# A minibinder against a (2Fe-2S)-binding protein

The target is a (2Fe-2S)-binding protein, or possibly one domain of it, from a Myxococcales bacterium.

Target sequence: MTDELNLTFLPDGEVVKVARGTKVLAAVLKAGRPIGYACRGLGVCVSCRVRIIGPTSTPSALERVQLATLDEPSAYRLACLCRLEGDASVRADYW

Starting binder, a 70-residue helical design: SNPEDFDVAEFIRELEDLADIVGSKRVKKMVKEFKKIVKKNGAESKKAKKEAKKFAPKFMKEVRKIMKQS

Co-folded model of the target and the binder:
């Protein structure tokens, strides 16, 4: 199937296969990794922030406002608002 | 990133979507009042972008409060 993507978890290299367009939050939860999502994925908090490299959806205005509250806004995406568009690597500060 | 790149119109559409999801008259009223401020200043103006940055934390806090009550 050409519509499955590999999401690689750093630093350990664990790989989870997910469908194209999957929210990063869903993929992280599938992998059993700890992650915050206090706002139930609505994007009104920043608890699901992750560092991610690879093809992903463009951050919307709402996501950009939320990222701007962080010390390093450009270093993060909100996993609940970020969808995978190709193979990518992801890490949270506490993994 | 660059403050001049902030799309206030897109932001408003996203706030309207959130207001519909949470189903709160208070949140919908907050969005309506913010839209009046944007219309008065013009969506592309620096004033509208500054007002959006002031409004955002208030809006997000109210949505989180409603979610705790449900």
């Amino acid at each position: 199937m050409t519509d499955e993507l590999n999401l690689t978890f750093l630093p350990d290299g664990e790989v989870v296969k997910v469908a194209r367009g999957t929210k990063v939050l869903a993929a992280v939860l599938k992998a059993g990794r700890p992650i915050g999502y206090a706002c139930r994925g609505l994007g009104v908090c920043v608890s699901c922030r992750v560092r991610i490299i690879g093809p992903t959806s463009t951050p919307s205005a709402l996501e950009r406002v939320q990222l701007a509250t962080l010390d390093e806004p450009s270093a993060y995406r909100l996993a609940c608002l970020c969808r995978l568009e190709g193979d990518a690597s992801v890490r949270a500060d506490y993994w | 990133s660059n403050p001049e790149d902030f799309d206030v119109a897109e932001f408003i559409r996203e706030l309207e979507d959130l207001a519909d999801i949470v189903g709160s008259k208070r949140v919908k009223k907050m969005v309506k009042e913010f839209k009046k401020i944007v219309k008065k200043n013009g969506a592309e103006s620096k004033k509208a972008k500054k007002e959006a940055k002031k409004f955002a934390p208030k809006f997000m806090k109210e949505v989180r409060k409603i979610m705790k009550q449900s």

The target's site combines a loop, which carries Cys39, Arg40, Leu42 and Val44, with a largely helical stretch that begins near Ser60 and includes Ala61, Leu62 and Val65. Every structure and binding effect here comes from prediction, not measurement. Each variant is made from the incumbent, the best design so far, and compared with it. Replacements are always in the binder.

## The face against target Ala61 and Val65

The sequence containing F6Y+F11Y+A56F+M60G is predicted to bind far more loosely than the starting design. Originally, binder Phe6 and Phe11 cover target Ala61 and Val65, binder Ala56 grazes that valine, and binder Met60 lies against target Val44, Leu62 and Gln66. The variant has no reliable placement. Adding hydroxyls and bulk to this nonpolar patch while deleting the methionine side chain may disrupt its fit.

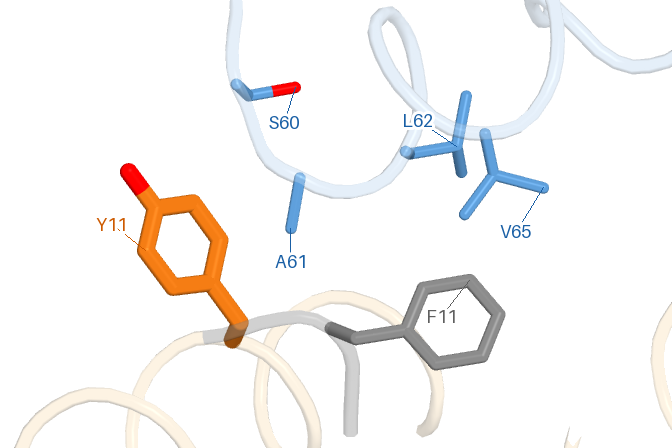
F11Y near target Ala61, Leu62 and Val65, laid onto the earlier pose, with the old side chain gray, the new one orange and target residues blue. In every panel, a dashed line is a polar contact in that particular model; some don't hold up in repeat predictions, and the text doesn't count them.

The P3L+E14Q+M67I+K68A variant is predicted to bind better and becomes the incumbent. Binder Leu3 brushes target Arg64, and binder Asp5 gains a salt bridge to it. Binder Gln14 keeps hydrogen bonds to target Ser60 and the Leu62 backbone, suggesting that no charge is needed there. Binder Ile67 still meets target Cys39, Arg40 and Leu42, while position 68 has no steady contact before or after. The credit cannot be divided among the replacements.

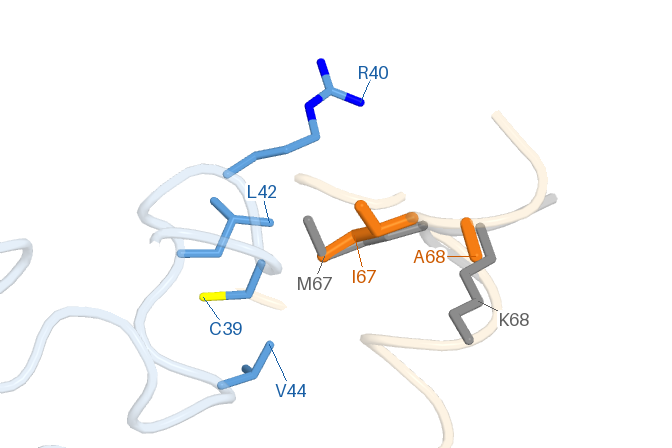
M67I+K68A beside target Cys39, Arg40, Leu42 and Val44.

With L3G+E10Q+F11Y+M60V in place, the modelled binding is far worse. Binder Tyr11 keeps the phenylalanine's partners, and binder Gln10 keeps the glutamate's hydrogen bond to the target Ala61 backbone. However, binder Gly3 has no steady contact, and binder Val60 reaches only target Val44, leaving Leu62 and Gln66. The shortened side chains are plausible causes.

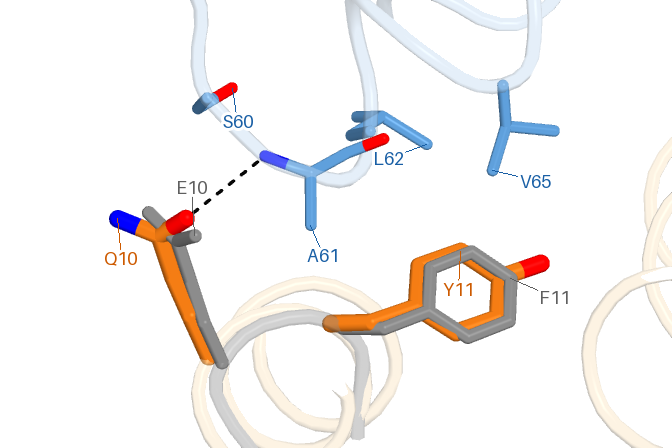
F11Y+E10Q beside target Ser60, Ala61, Leu62 and Val65.

D5E+F6M, when placed in the incumbent, shifts predicted binding sharply for the worse. Binder Glu5 keeps the charge but loses the salt bridge to target Arg64, and binder Met6 touches target Val65 but no longer Ala61. Even conservative replacements can evidently miss their partners.

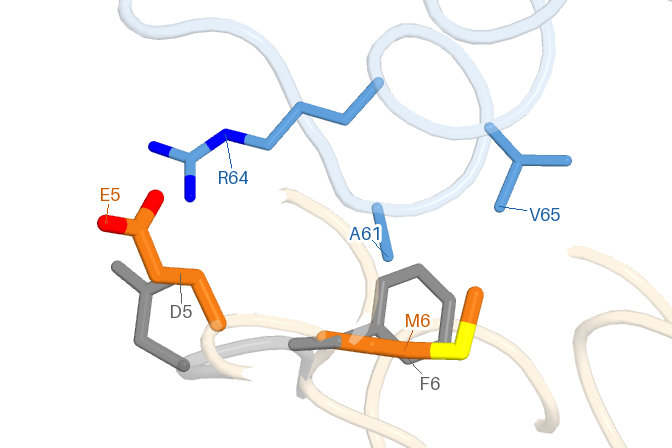
D5E+F6M beside target Ala61, Arg64 and Val65.

## The target loop and the start of the neighboring helix

The expected effect of F6Y+V63D+I67F on affinity is strongly detrimental. The model cannot place this variant with any certainty. Binder Val63 normally rests on target Val44, where an aspartate would probably pay to shed its water. The larger groups at binder positions 6 and 67 may add crowding.

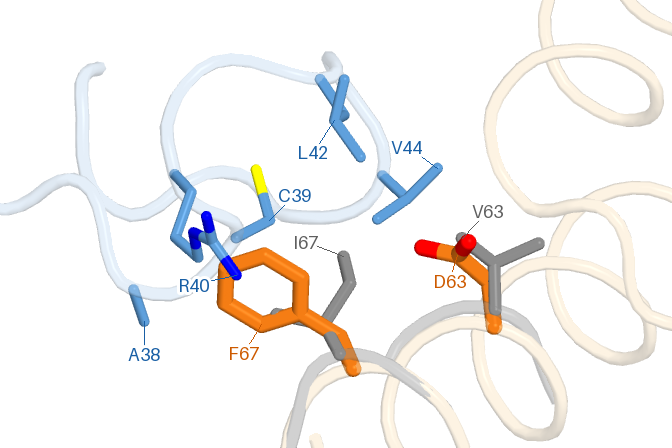
V63D+I67F near target Cys39, Arg40, Leu42 and Val44, laid onto the earlier pose.

The E10Y+V63L change greatly hurts predicted binding. No dependable arrangement emerges. Tyrosine displaces the binder glutamate that hydrogen-bonds to the target Ala61 backbone, and leucine adds bulk opposite target Val44. Either could be responsible.

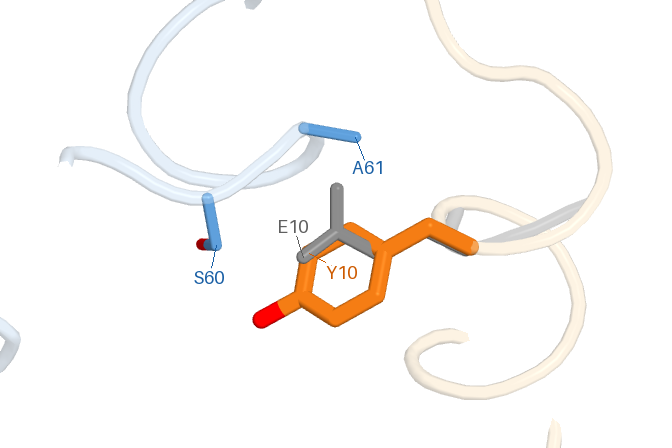
E10Y near target Ser60 and Ala61, laid onto the earlier pose.

## The binder's N-terminal loop and first helix

The sequence containing F6L+V22I is predicted to bind more tightly and takes over as incumbent. Binder Leu6 covers target Ala61 and Val65 as phenylalanine did, and binder Ile22 comes lightly against target Leu42. Binder Leu3 now settles onto target Arg64, Val65 and Ala68, although binder Ala56 loses its hold on Val65. A smaller residue at position 6 may let the binder's loop seat more closely, but neither replacement is tested alone.

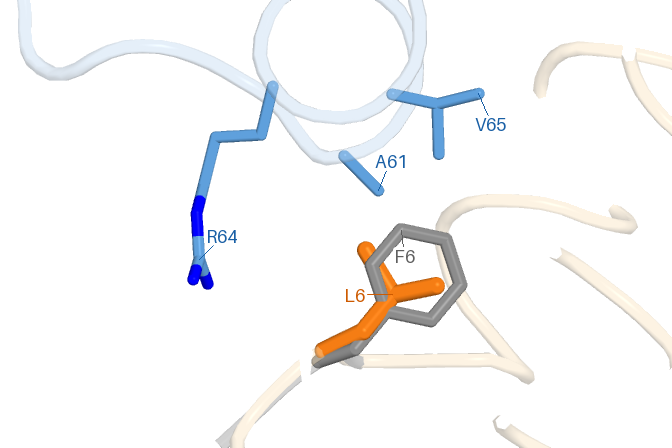
F6L beside target Ala61, Arg64 and Val65.

The L3M+F11M variant binds far worse in the prediction. Binder Met3 retains only target Val65, and binder Met11 only target Ala61, giving up Leu62 and Val65. Binder Leu18 also leaves target Leu62. Flexible methionines seem unable to reproduce the broad coverage of a branched chain and a ring.

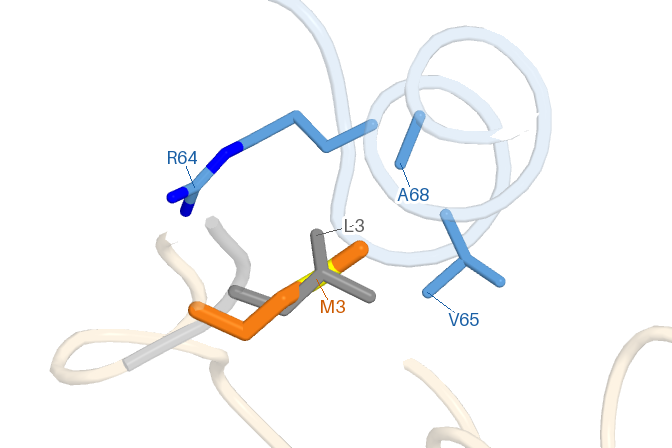
L3M beside target Arg64, Val65 and Ala68.

With Q14L+L18A+I21E+V27A in place, predicted engagement is far poorer. The binder adopts a different pose: its Glu21 takes over the hydrogen bonds to the backbone of target Ala61 and Leu62, which binder Gln14 makes in the incumbent. Binder Leu14 moves to target Arg64, positions 18 and 21 leave target Leu42, and position 27 remains without steady contact. Losing a polar anchor along with nonpolar contacts probably lets the helix slip.

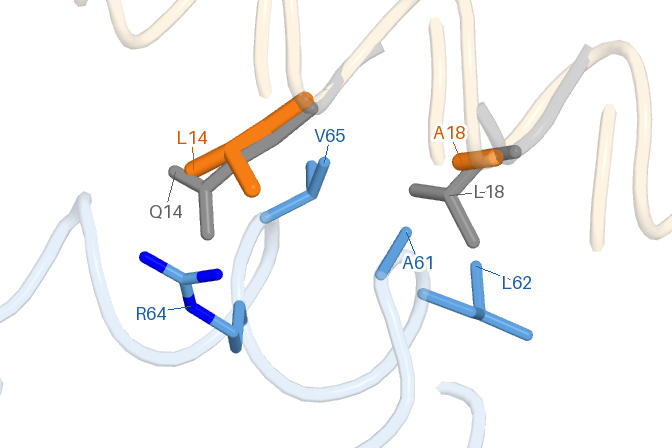
Q14L+L18A beside target Ala61, Leu62, Arg64 and Val65, with the old binder laid onto the new pose.

E10R+L18V+R64K, when placed in the incumbent, shifts computed binding very unfavorably. The complex is too uncertain for its contacts to be read. The variant reverses the charge at binder position 10, shortens the leucine spanning target Leu42 and Leu62, and replaces the binder arginine that hydrogen-bonds to the target Val44 backbone.

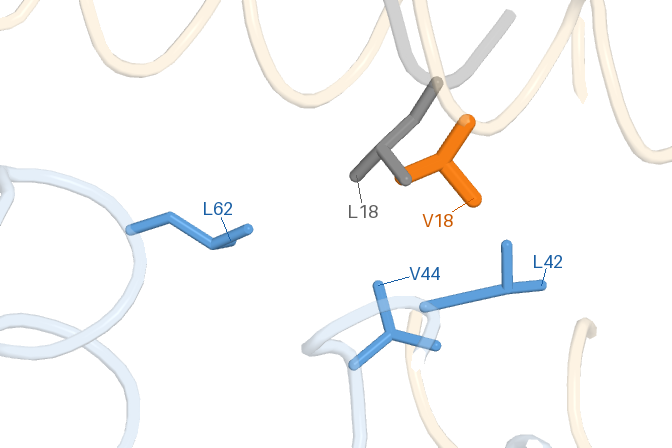
L18V near target Leu42, Val44 and Leu62.

For S1K+D5N+E10Q+F11M, the expected effect on affinity is heavily detrimental. Binder Lys1 only skims target Ala68, and neutral binder Asn5 cannot form the salt bridge to target Arg64. Binder Gln10 keeps its hydrogen bond, but binder Met11 again reaches only target Ala61, and binder Leu18 again leaves target Leu62. The repetition suggests that the phenylalanine ring helps seat its neighbors.

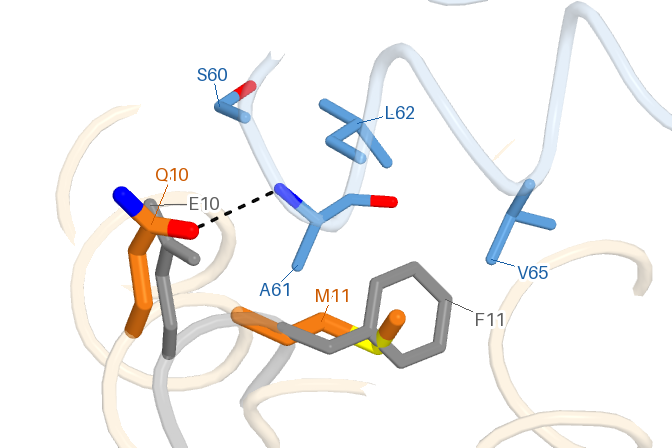
F11M+E10Q beside target Ser60, Ala61, Leu62 and Val65.

## The third helix and the ends of the binder

The S1M+E10L+I21E+M60Q change is predicted to hurt binding severely. Binder Met1 gains contacts with target Arg64, Leu67 and Pro73, and binder Gln60 hydrogen-bonds to target Gln66 but leaves Leu62. Binder Glu21 hardly reaches target Leu42, while binder Leu10 and Arg64 lack the hydrogen bonds formerly made to the target backbone. The new contacts apparently do not repay these losses.

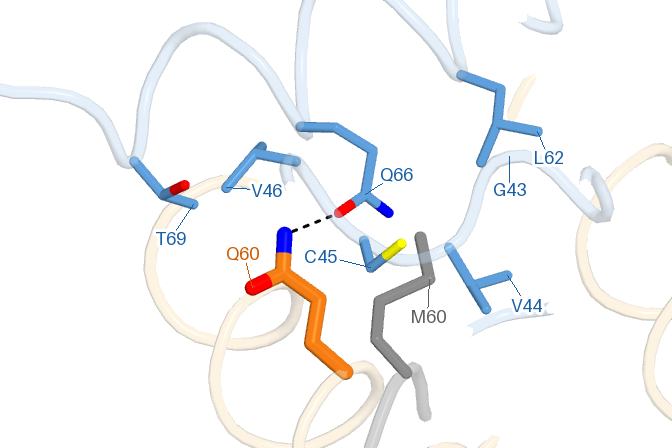
M60Q beside target Val44, Cys45, Leu62 and Gln66.

The sequence containing L3M+V63L+I67Q is expected to bind much more loosely. Its position on the target is unresolved. Binder Gln67 would bring a polar group toward target Cys39 and Leu42. Leucine at binder position 63 again accompanies an uncertain complex, which hints at limited room beside target Val44.

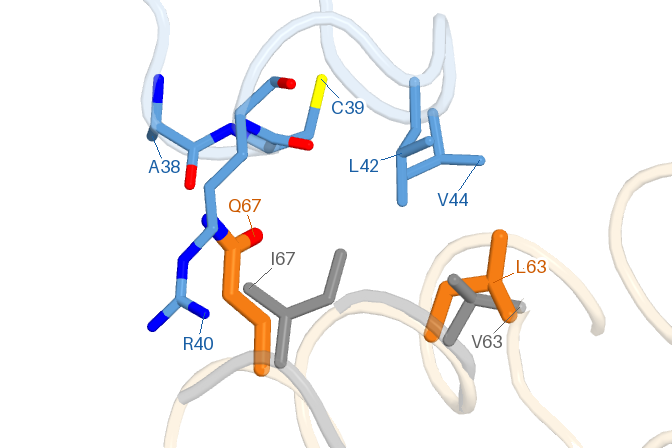
V63L+I67Q near target Cys39, Arg40, Leu42 and Val44, laid onto the earlier pose.

The S1Y+R64F+S70D variant is modelled as binding far worse. Binder Tyr1 lies against target Ala68 and Pro73, and binder Asp70 turns a hydrogen bond with target Arg40 into a salt bridge. Yet binder Phe64 moves to target Ala38 and Cys39, giving up the hydrogen bond to the Val44 backbone, and binder Glu10 loses its bond to target Ala61. These backbone anchors may matter more than additions at the chain ends.

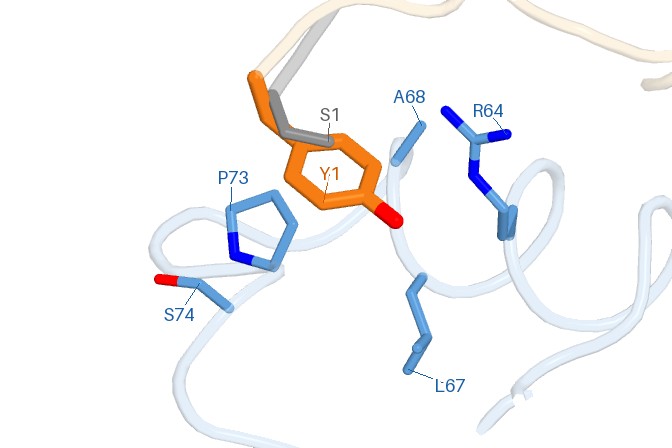
S1Y beside target Ala68 and Pro73.

With L3V+E10Q+F11I+M60R in place, the target is engaged far less well in the model. Binder Arg60 hydrogen-bonds to target Gln66 and Thr69, but both it and binder Ile11 leave target Leu62. Binder Gln10 keeps its hydrogen bond, while binder Val3 has no steady contact and the binder Asp5 salt bridge disappears. Added polar bonds again seem a poor trade for nonpolar coverage.

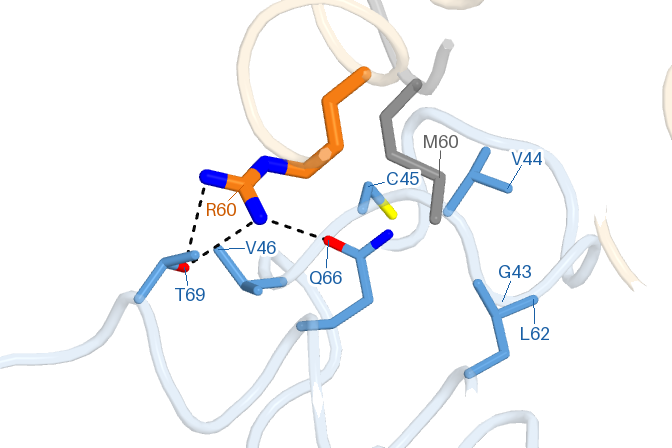
M60R beside target Val44, Leu62, Gln66 and Thr69.

V27L+V63A+I67V, when placed in the incumbent, shifts predicted binding favorably and is carried forward. Binder Ala63 still touches target Val44, and binder Val67 keeps target Cys39 and Arg40 while releasing Leu42. Binder Ile22 takes over from Ile21 on that leucine, and binder Arg64 gains target Cys45. Smaller side chains may let the third helix approach more closely. Binder Leu27 has no steady target contact, so any contribution from it is presumably indirect.

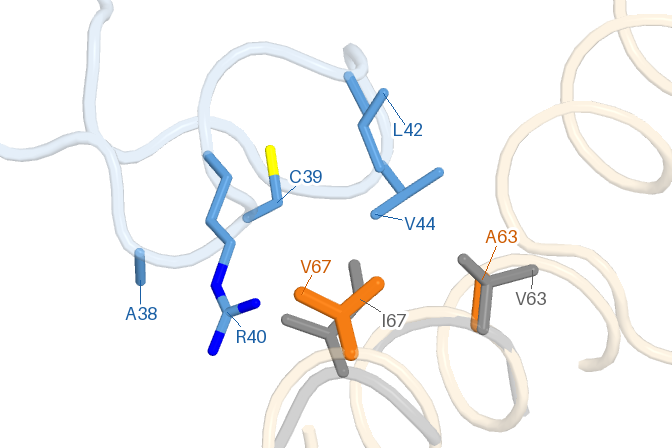
V63A+I67V beside target Cys39, Arg40, Leu42 and Val44.

The expected effect of E10L+A56L on affinity is strongly detrimental. No trustworthy complex is obtained. Leucine's side chain cannot supply the hydrogen bond of binder Glu10, and the larger residue at binder position 56 may crowd target Val65.

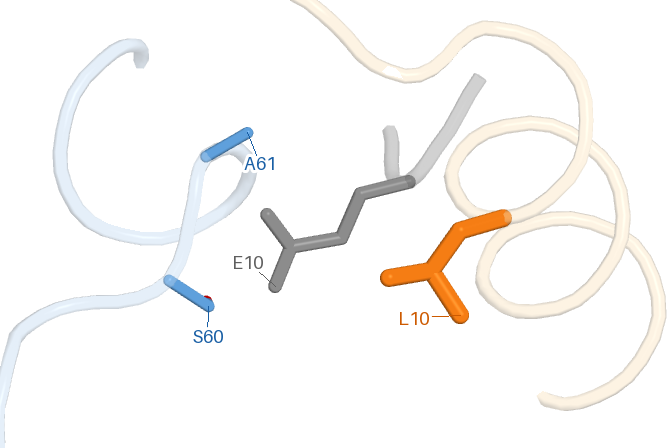
E10L near target Ser60 and Ala61.

## The whole interface

The best design carries P3L+F6L+E14Q+V22I+V27L+V63A+M67V+K68A. It is predicted to bind far better than the start, with a confidently modelled interface.

Final sequence: SNLEDLDVAEFIRQLEDLADIIGSKRLKKMVKEFKKIVKKNGAESKKAKKEAKKFAPKFMKEARKIVAQS

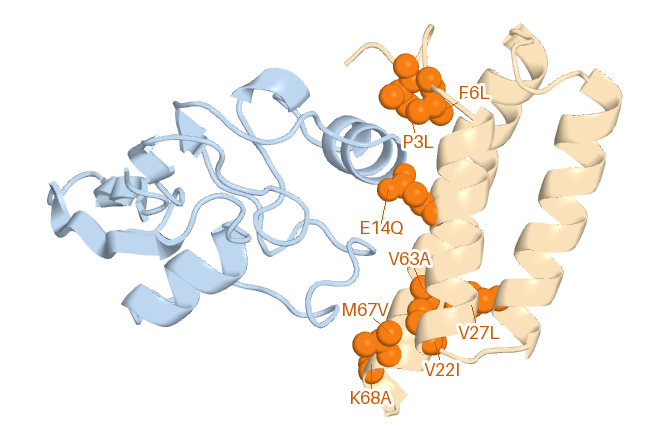
The final complex, with the target pale blue, the binder pale orange and side chains that differ from the start as orange spheres.

Because replacements come in groups, preferences at single positions are inferences. The predictions favor a continuous nonpolar cover over target Ala61, Leu62 and Val65, supplied by binder Leu3, Leu6, Phe11, Leu18 and Met60, with binder Leu18 and Ile22 on target Leu42. Polar anchors fix this cover in place: binder Glu10 and Gln14 at the start of the target helix, binder Asp5 paired with target Arg64, and binder Arg64 bonded to the target Val44 backbone. Against the target loop, small nonpolar residues are favored at binder positions 63 and 67.

The predictions disfavor added bulk at binder positions 56 and 63, removal of the polar anchors, and new polar or chain-end contacts gained at the cost of covering target Leu62 or bonding to the target backbone.